A tryptophan lies on one helix of this target, a bacterial transglycosylase SLT domain-containing protein, with tyrosines, leucines and aspartates nearby. Here a nanobody of 124 residues is mutated against that protein, each new design being compared with the running best. The structures and the changes in binding all come from computation, with nothing measured.

Target sequence: MPAIDIPPPQQERIVCSITAAAKYDVPANIVLAIAEKEGGKPGQWVRNTNGTHDVGPMQFNTSYLNQLAKYGITPEDVASSGCYSYDLAAWRLAVHIKNDKGDLWTKVANYHSRTPYYNEVYKADLMVRANKWADWLDAFLKGGIVEVVQVQPEPITPEYQKSMQMHTASMTYVPRKIMVSSD

Starting nanobody, numbered sequentially rather than by an antibody scheme: QVQLVESGGGLVQAGGSLRLSCAASRRTFRTYTVAWFRQAPGKEREFVAKILPYNGRTTYGDSVKGRFTISRDNAEYLVYLQMDSLKPEDTAVYYCAASKFPFIPLGEEGYDYWGQGTQVTVSS

In silico complex, binder last:
Amino acid sequence: MPAIDIPPPQQERIVCSITAAAKYDVPANIVLAIAEKEGGKPGQWVRNTNGTHDVGPMQFNTSYLNQLAKYGITPEDVASSGCYSYDLAAWRLAVHIKNDKGDLWTKVANYHSRTPYYNEVYKADLMVRANKWADWLDAFLKGGIVEVVQVQPEPITPEYQKSMQMHTASMTYVPRKIMVSSD
Amino acid sequence: QVQLVESGGGLVQAGGSLRLSCAASRRTFRTYTVAWFRQAPGKEREFVAKILPYNGRTTYGDSVKGRFTISRDNAEYLVYLQMDSLKPEDTAVYYCAASKFPFIPLGEEGYDYWGQGTQVTVSS
Repeated sequence: MPAIDIPPPQQERIVCSITAAAKYDVPANIVLAIAEKEGGKPGQWVRNTNGTHDVGPMQFNTSYLNQLAKYGITPEDVASSGCYSYDLAAWRLAVHIKNDKGDLWTKVANYHSRTPYYNEVYKADLMVRANKWADWLDAFLKGGIVEVVQVQPEPITPEYQKSMQMHTASMTYVPRKIMVSSD
Repeated sequence: QVQLVESGGGLVQAGGSLRLSCAASRRTFRTYTVAWFRQAPGKEREFVAKILPYNGRTTYGDSVKGRFTISRDNAEYLVYLQMDSLKPEDTAVYYCAASKFPFIPLGEEGYDYWGQGTQVTVSS
């Protein structure tokens, strides 16, 4: 789809996911894959059978958010439009990648569940999405999906484009890291 | 490297007002939690105020709530601390600090980046 045809909510998801990934030094295609799979919207509250809710663009569960309340994070913060929910999600992912044991995909899928069955189901789906987003990011950097970035105030610099040309090691998975200039 | 530069400190009479500024890089301004702390002579550093990235939600220390206001200037990439109804007890070195993490750090240990500080002196 051409960049100028992307609806504003999808543009927000894309730009916020890329920004958050760069901030926490995690693969942008993985953050994009998680955002796509969660599929939430600003202001969205989805009730679960156990009485909890999944909140906002990244569908954070209220039980998890309650554990963060002592740090002053609220469901309203997470439900808001803009990048806050994506920033929190990328941070959570980075903690799993840094601290958990196992291969990359097991660690990434711990974002969803540490239970082996649910972890395997989540990673299998996420790998498909991440490969698609890897191709999209390659096209984005080469084909100038600049208008999506230009809707946001932080355009992709030539230094970014050069750093994103890092070689990939696997046909089934290609991590994408975005190097952000110091300013 | 994240760089934070405070300005606006000085001498002011009790009951007066003063506005501090914190200049930050565009990325730090947009994506980090920014906070003000202060340290009076012989005392531990005290949390004053913080502002979250993106949605701009603010939090204040009990001793300054209702008198101080933290805000952003998006055009200039500045975070302000407006200090009204100043008291001699507000005399301190004021520090701008930043945290990468999206949740609100509870104390100074959650802030990895600090400015050099600016002196505020409130005369009686």

## Tyrosine and arginine in CDR3

What do P102Y and I104R do to the nanobody's CDR3 loop? Predicted affinity is lower. Neither this design nor the start settles into a reliable pose, so contacts cannot explain the difference.

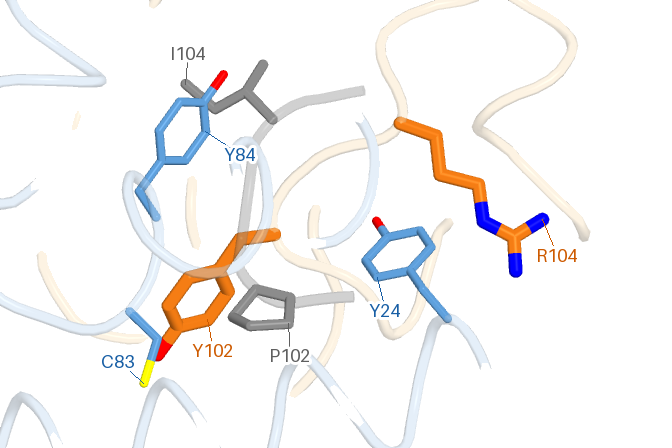
P102Y and I104R near the target's Tyr24, Cys83 and Tyr84, with the old binder laid onto the new pose, old side chains gray, new ones orange and target residues blue. Only one of the repeated predictions is pictured each time, with dashes for its possible hydrogen bonds; the description keeps to bonds found in a majority of the models.

## Methionine, histidine and phenylalanine

How do Y54M and R57H in CDR2 fare alongside I104F in CDR3? The modelled interface deteriorates. The nanobody's placement stays uncertain, and no single mutation can be blamed.

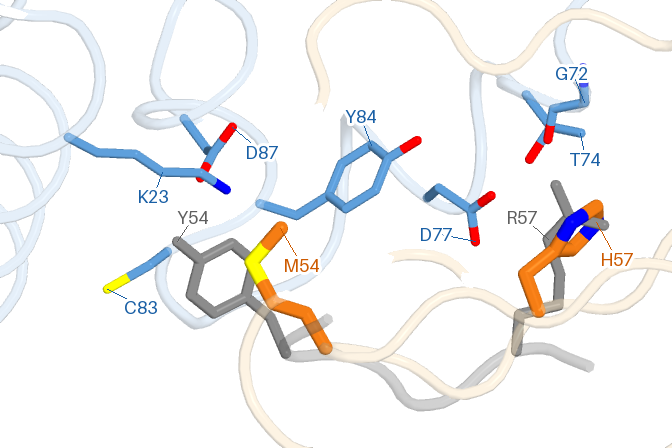
Y54M and R57H with the target's Gly72, Asp77, Tyr84 and Asp87.

## Rearranging the aromatics

What if T31Y in CDR1 joins L52W and Y54T in CDR2? Predicted affinity falls. Rings arrive at two positions and leave a third, but there is no dependable pose in which to judge their fit.

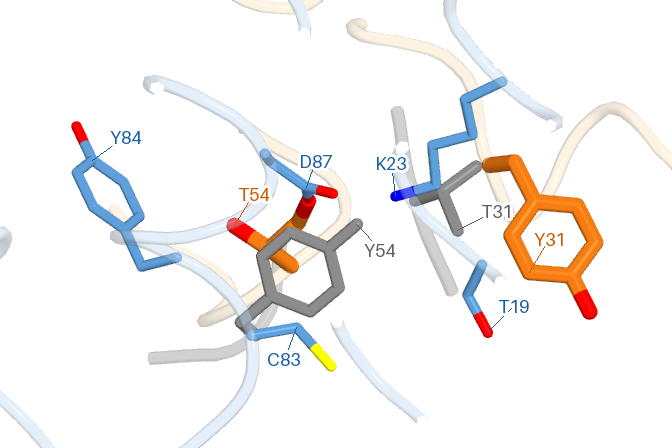
Y54T and T31Y with the target's Lys23, Tyr84 and Asp87.

## Serine and tryptophan

Where does pairing T31S with R57W lead? To lower predicted affinity. CDR1 loses a methyl group and CDR2 trades a positive charge for a bulky ring, with the docking still unresolved.

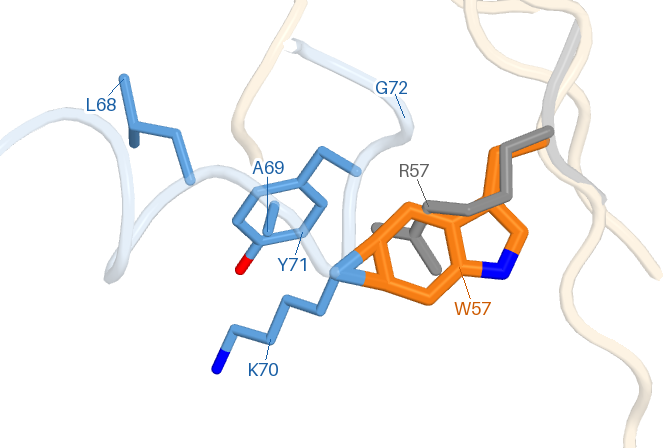
R57W near the target's Leu68, Tyr71 and Gly72, with the old binder laid onto the new pose.

## A shift in charge

What happens when R30M removes a positive charge from CDR1 and Y54E adds a negative one to CDR2? The modelled interface worsens. With no trustworthy pose, the cause is unclear, and the start remains the running best.

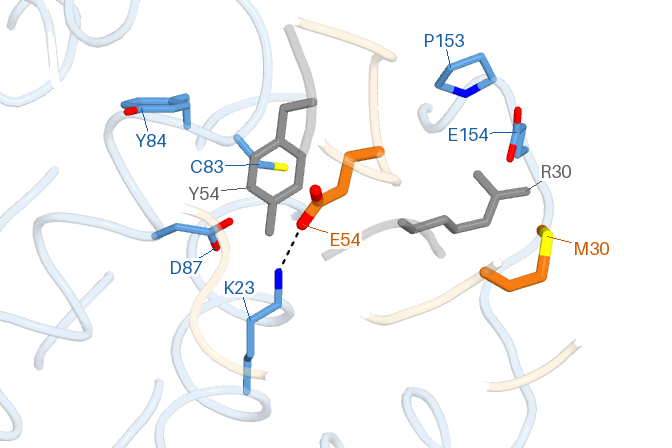
Y54E and R30M with the target's Tyr84, Asp87 and Glu154.

## Leucine at 102

What does P102L do by itself in CDR3? Predicted affinity is higher, and this design becomes the running best.

The proline had no well-defined place on the target, whereas Leu102 rests against the target's Tyr84, Asp87 and Leu88. Leucine offers a longer hydrophobic side chain and lifts proline's restraint on the backbone. Either could help the loop settle onto this helix.

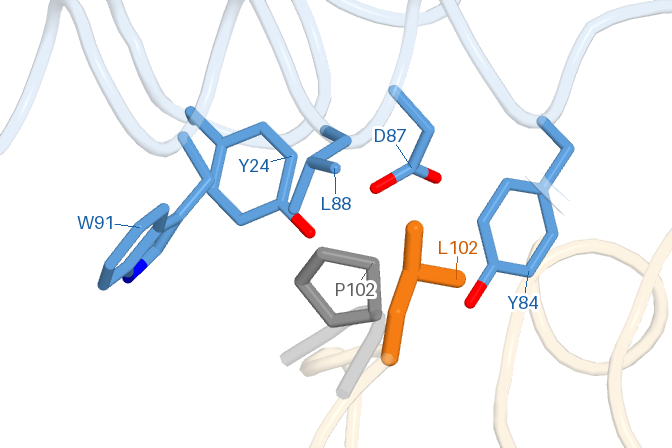
P102L with the target's Tyr84, Asp87, Leu88 and Trp91.

## Two arginines

How does the running best respond to R26L in CDR1 and R57H in CDR2? Predicted affinity drops sharply, and the pose becomes uncertain again.

The nanobody's Arg26 had no stable partner, but its Arg57 formed a salt bridge with the target's Asp77 and a hydrogen bond to the backbone of Gly72. Histidine is shorter and usually uncharged, which makes R57H the likelier cause, though the two are not separated here.

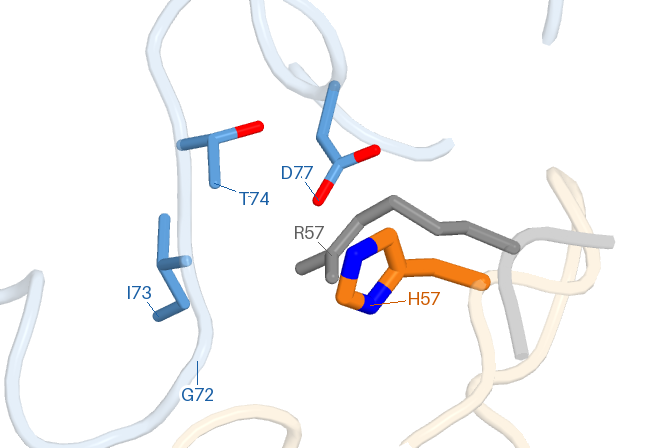
R57H with the target's Gly72, Thr74 and Asp77.

## Two rings and a valine

What comes of K50W and R57F in CDR2, together with L102V? The modelled interface deteriorates badly, leaving no reliable pose.

The nanobody's Lys50 had no steady contact to lose. Phenylalanine, however, cannot replace the Arg57 salt bridge, and valine has less reach than the leucine that lay against the target's Tyr84 and Leu88. Any of the three could contribute.

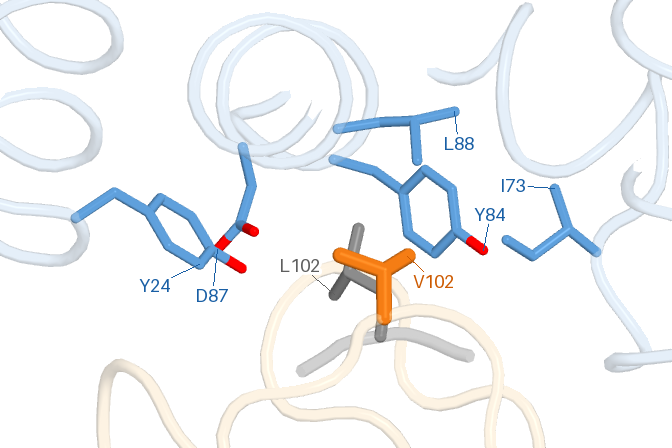
L102V laid onto the earlier design's pose, with the target's Tyr84, Asp87 and Leu88.

## Serine at 55

What is the effect of N55S alone in CDR2? Predicted affinity is lower, so the mutation is dropped.

The nanobody's Asn55 made a hydrogen bond to the target's Asp77. In the shifted pose, the shorter serine only grazes Asp77 and Tyr84, and the missing bond plausibly accounts for the decline in this setting.

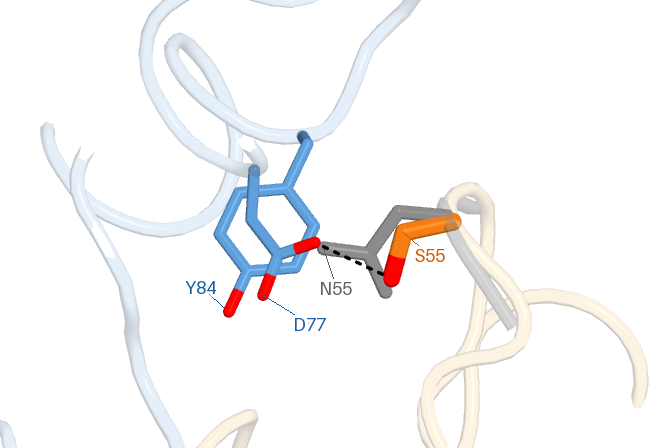
N55S with the target's Asp77 and Tyr84, the old binder laid onto the new pose.

## Smaller side chains in CDR3

How do F103V and I104T work out? The modelled interface improves, and both are carried forward.

The nanobody's Phe103 lay against the target's Tyr71, Ile73 and Trp91. Valine keeps Tyr71 and Trp91, while position 104 only brushes Tyr71 before and after. As the pose moves, the nanobody's Lys50 gains a hydrogen bond to the Tyr71 backbone, Asn55 packs against Asp77 and Tyr84, and Arg57 loses its bond to Gly72. Less bulk may let the nanobody seat differently, but the credit belongs to the pair.

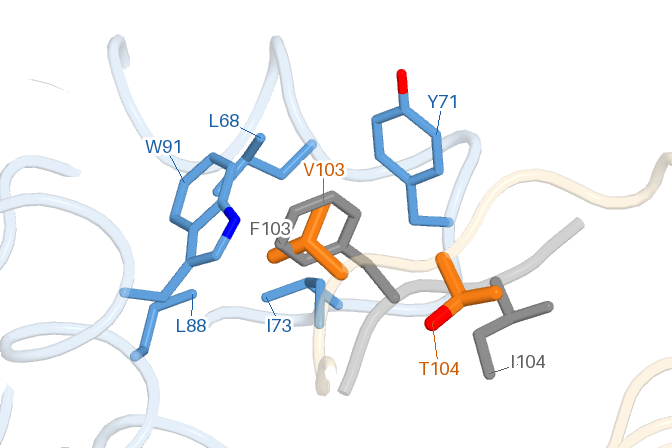
F103V and I104T with the target's Tyr71, Ile73 and Trp91.

## Isoleucine with serine

What about N55S in this new background, combined with R30I in CDR1? Predicted affinity rises, and both join the running best.

The pose shifts, yet Ser55 packs against the target's Asp77 and Tyr84 just as asparagine did. Neither arginine nor isoleucine at 30 holds a steady contact, so the contacts do not explain the gain. Asn55 was no longer hydrogen bonding to Asp77, which may be why serine is now tolerated.

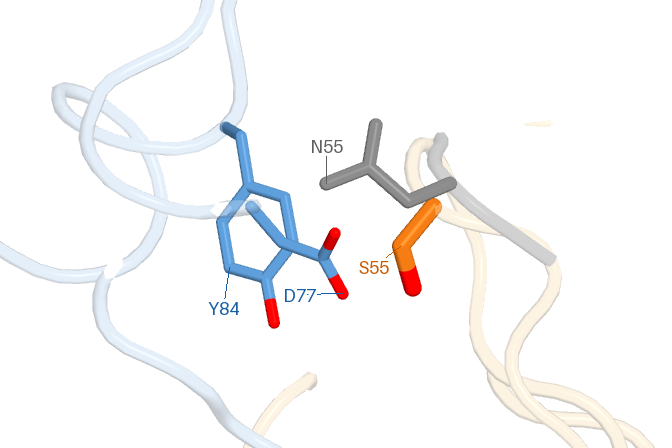
N55S beside the target's Asp77 and Tyr84, with the old binder laid onto the new pose.

## Changes in CDR1 and CDR3

What follows from Y32F in CDR1, with G107S and E108P in CDR3? The modelled interface improves, and all three are kept.

The nanobody's Tyr32 had no consistent contact, but Phe32 lies against the target's Lys23, whose long hydrocarbon stem can suit a ring. In the adjusted pose, the nanobody's Thr31 hydrogen bonds to that lysine and Lys100 packs against it. Val103 also reaches the target's Leu68, while Leu102 loses a backbone bond to Tyr24.

Positions 107 and 108 have no steady target contact before or after. They might stiffen the loop, but no mutation here is tested alone.

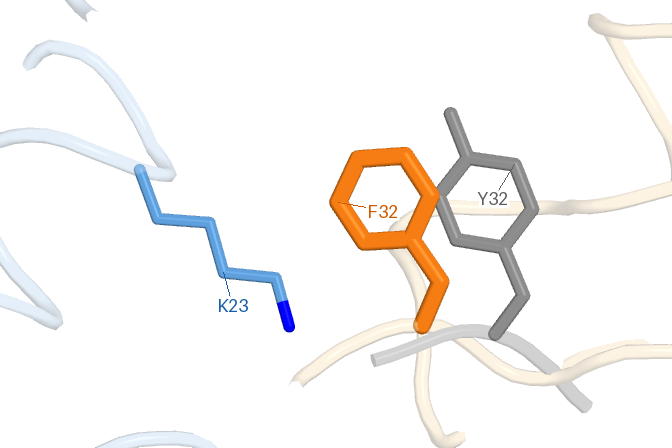
Y32F with the target's Lys23.

## Tyrosine at 50

What does K50Y do in CDR2? Predicted affinity is much lower.

The nanobody's Lys50 donated a hydrogen bond to the backbone of the target's Tyr71, whereas tyrosine merely skims Gly72. The pose shifts, and the nanobody's Thr31, Leu52 and Ser55 lose their contacts with Lys23, Gly72 and Asp77, respectively. A slender, flexible donor seems to suit this spot better than a rigid ring.

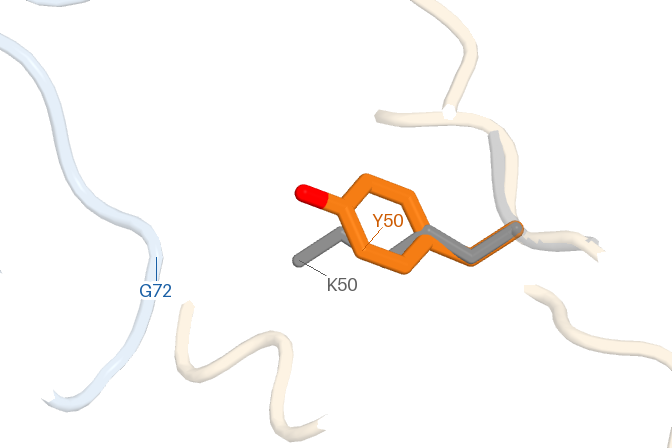
K50Y with the target's Gly72, the old binder laid onto the new pose.

## Tryptophan at 57

How does R57W fare on its own? The modelled interface deteriorates severely.

The nanobody's Arg57 lay along the target's Gly72 and Thr74 and paired with Asp77. Tryptophan retains only Gly72, and the bond from the nanobody's Thr31 to Lys23 also disappears. The ring's surface apparently cannot make up for the lost charge pair.

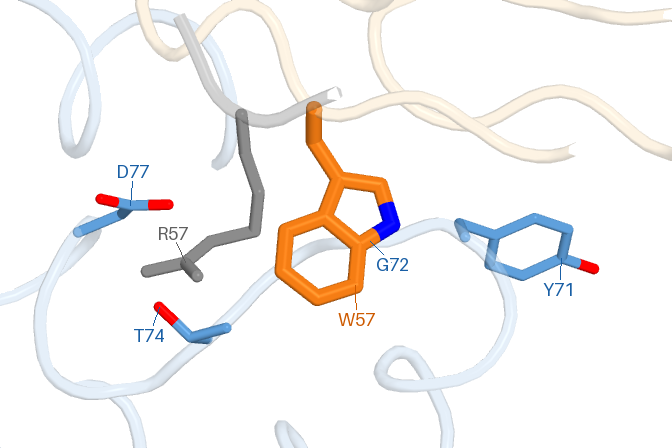
R57W with the target's Gly72, Thr74 and Asp77.

## Tyrosine at 57

And R57Y, a smaller ring with a hydroxyl? Predicted affinity is again far lower.

Tyrosine preserves the packing against the target's Gly72 and Thr74, but not the salt bridge. The pose shifts, the nanobody's Arg27 meets the target's Asp183, and Thr31 loses its bond to Lys23. A large decline despite retained packing points to arginine's charge, which fits every replacement tried here.

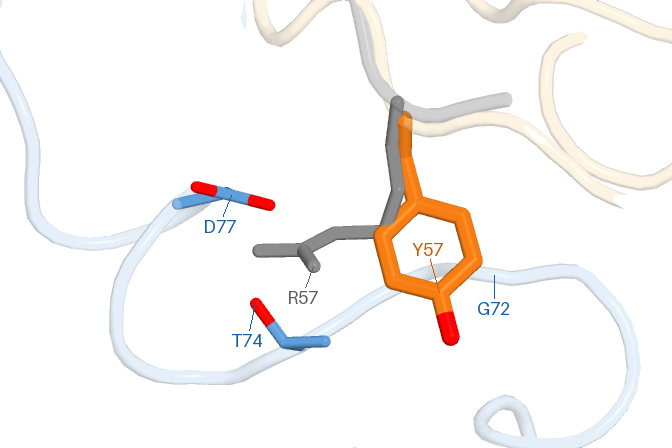
R57Y with the target's Gly72, Thr74 and Asp77.

## Asparagine and proline

What happens when S55N restores asparagine in CDR2 and V103P puts proline in CDR3? The modelled interface is much worse, and neither is kept.

The nanobody's Asn55 trades serine's packing for a hydrogen bond to the target's Asp77. Pro103 keeps Tyr71 and Trp91, adds Ile73 and Leu88, and loses Leu68. With the shift in pose, the nanobody's Leu52 moves from Gly72 to Tyr84, and Arg57 and Leu102 regain their bonds to Gly72 and Tyr24. However, Arg57 leaves Thr74, and Thr31 loses its bond to Lys23. These mixed changes do not clearly explain the decline or identify which mutation causes it.

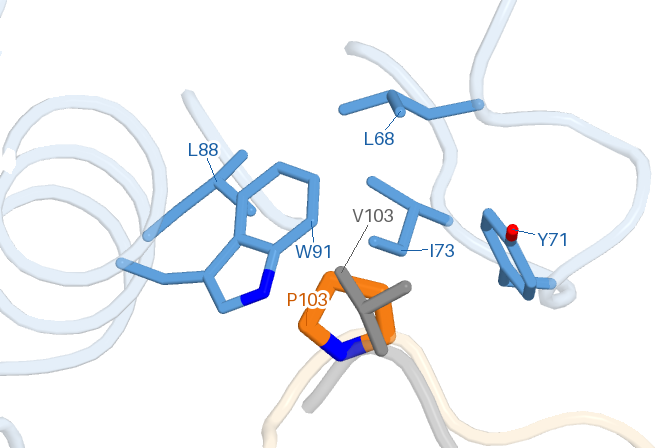
V103P with the target's Leu68, Tyr71, Leu88 and Trp91.

## What this target wants

The best design overall carries R30I, Y32F, N55S, P102L, F103V, I104T, G107S and E108P. Its predicted affinity is far higher than the start's, and its interface is modelled with confidence.

Final sequence: QVQLVESGGGLVQAGGSLRLSCAASRRTFITFTVAWFRQAPGKEREFVAKILPYSGRTTYGDSVKGRFTISRDNAEYLVYLQMDSLKPEDTAVYYCAASKFLVTPLSPEGYDYWGQGTQVTVSS

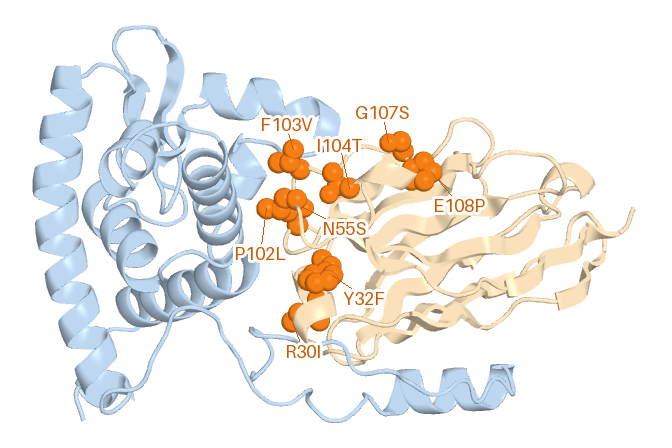
The final complex, with the target pale blue, the binder pale orange and side chains that differ from the start as orange spheres.

The predictions favor a hydrophobic CDR3, with Phe101, Leu102 and Val103 covering the target's Tyr24, Leu68, Tyr71, Tyr84, Leu88 and Trp91. Leucine at 102 is the one gain traced to a single mutation.

In CDR2, they favor arginine at 57 for the target's Asp77 and lysine at 50 for the Tyr71 backbone. The nanobody's Tyr54 hydrogen bonds to Asp87, while the choice of serine or asparagine at 55 appears to depend on context. Its Thr31, Phe32 and Lys100 gather around the target's Lys23.

The modelled interface also includes features that no mutation probed alone. The nanobody's Arg27 pairs with the target's Glu154, and its framework residues Gln3, Val5, Ala23 and Ser25 pack against Tyr160.

The predictions argue against aromatic rings at 50 or 57, giving up the charge at 57, and combining Asn55 with Pro103.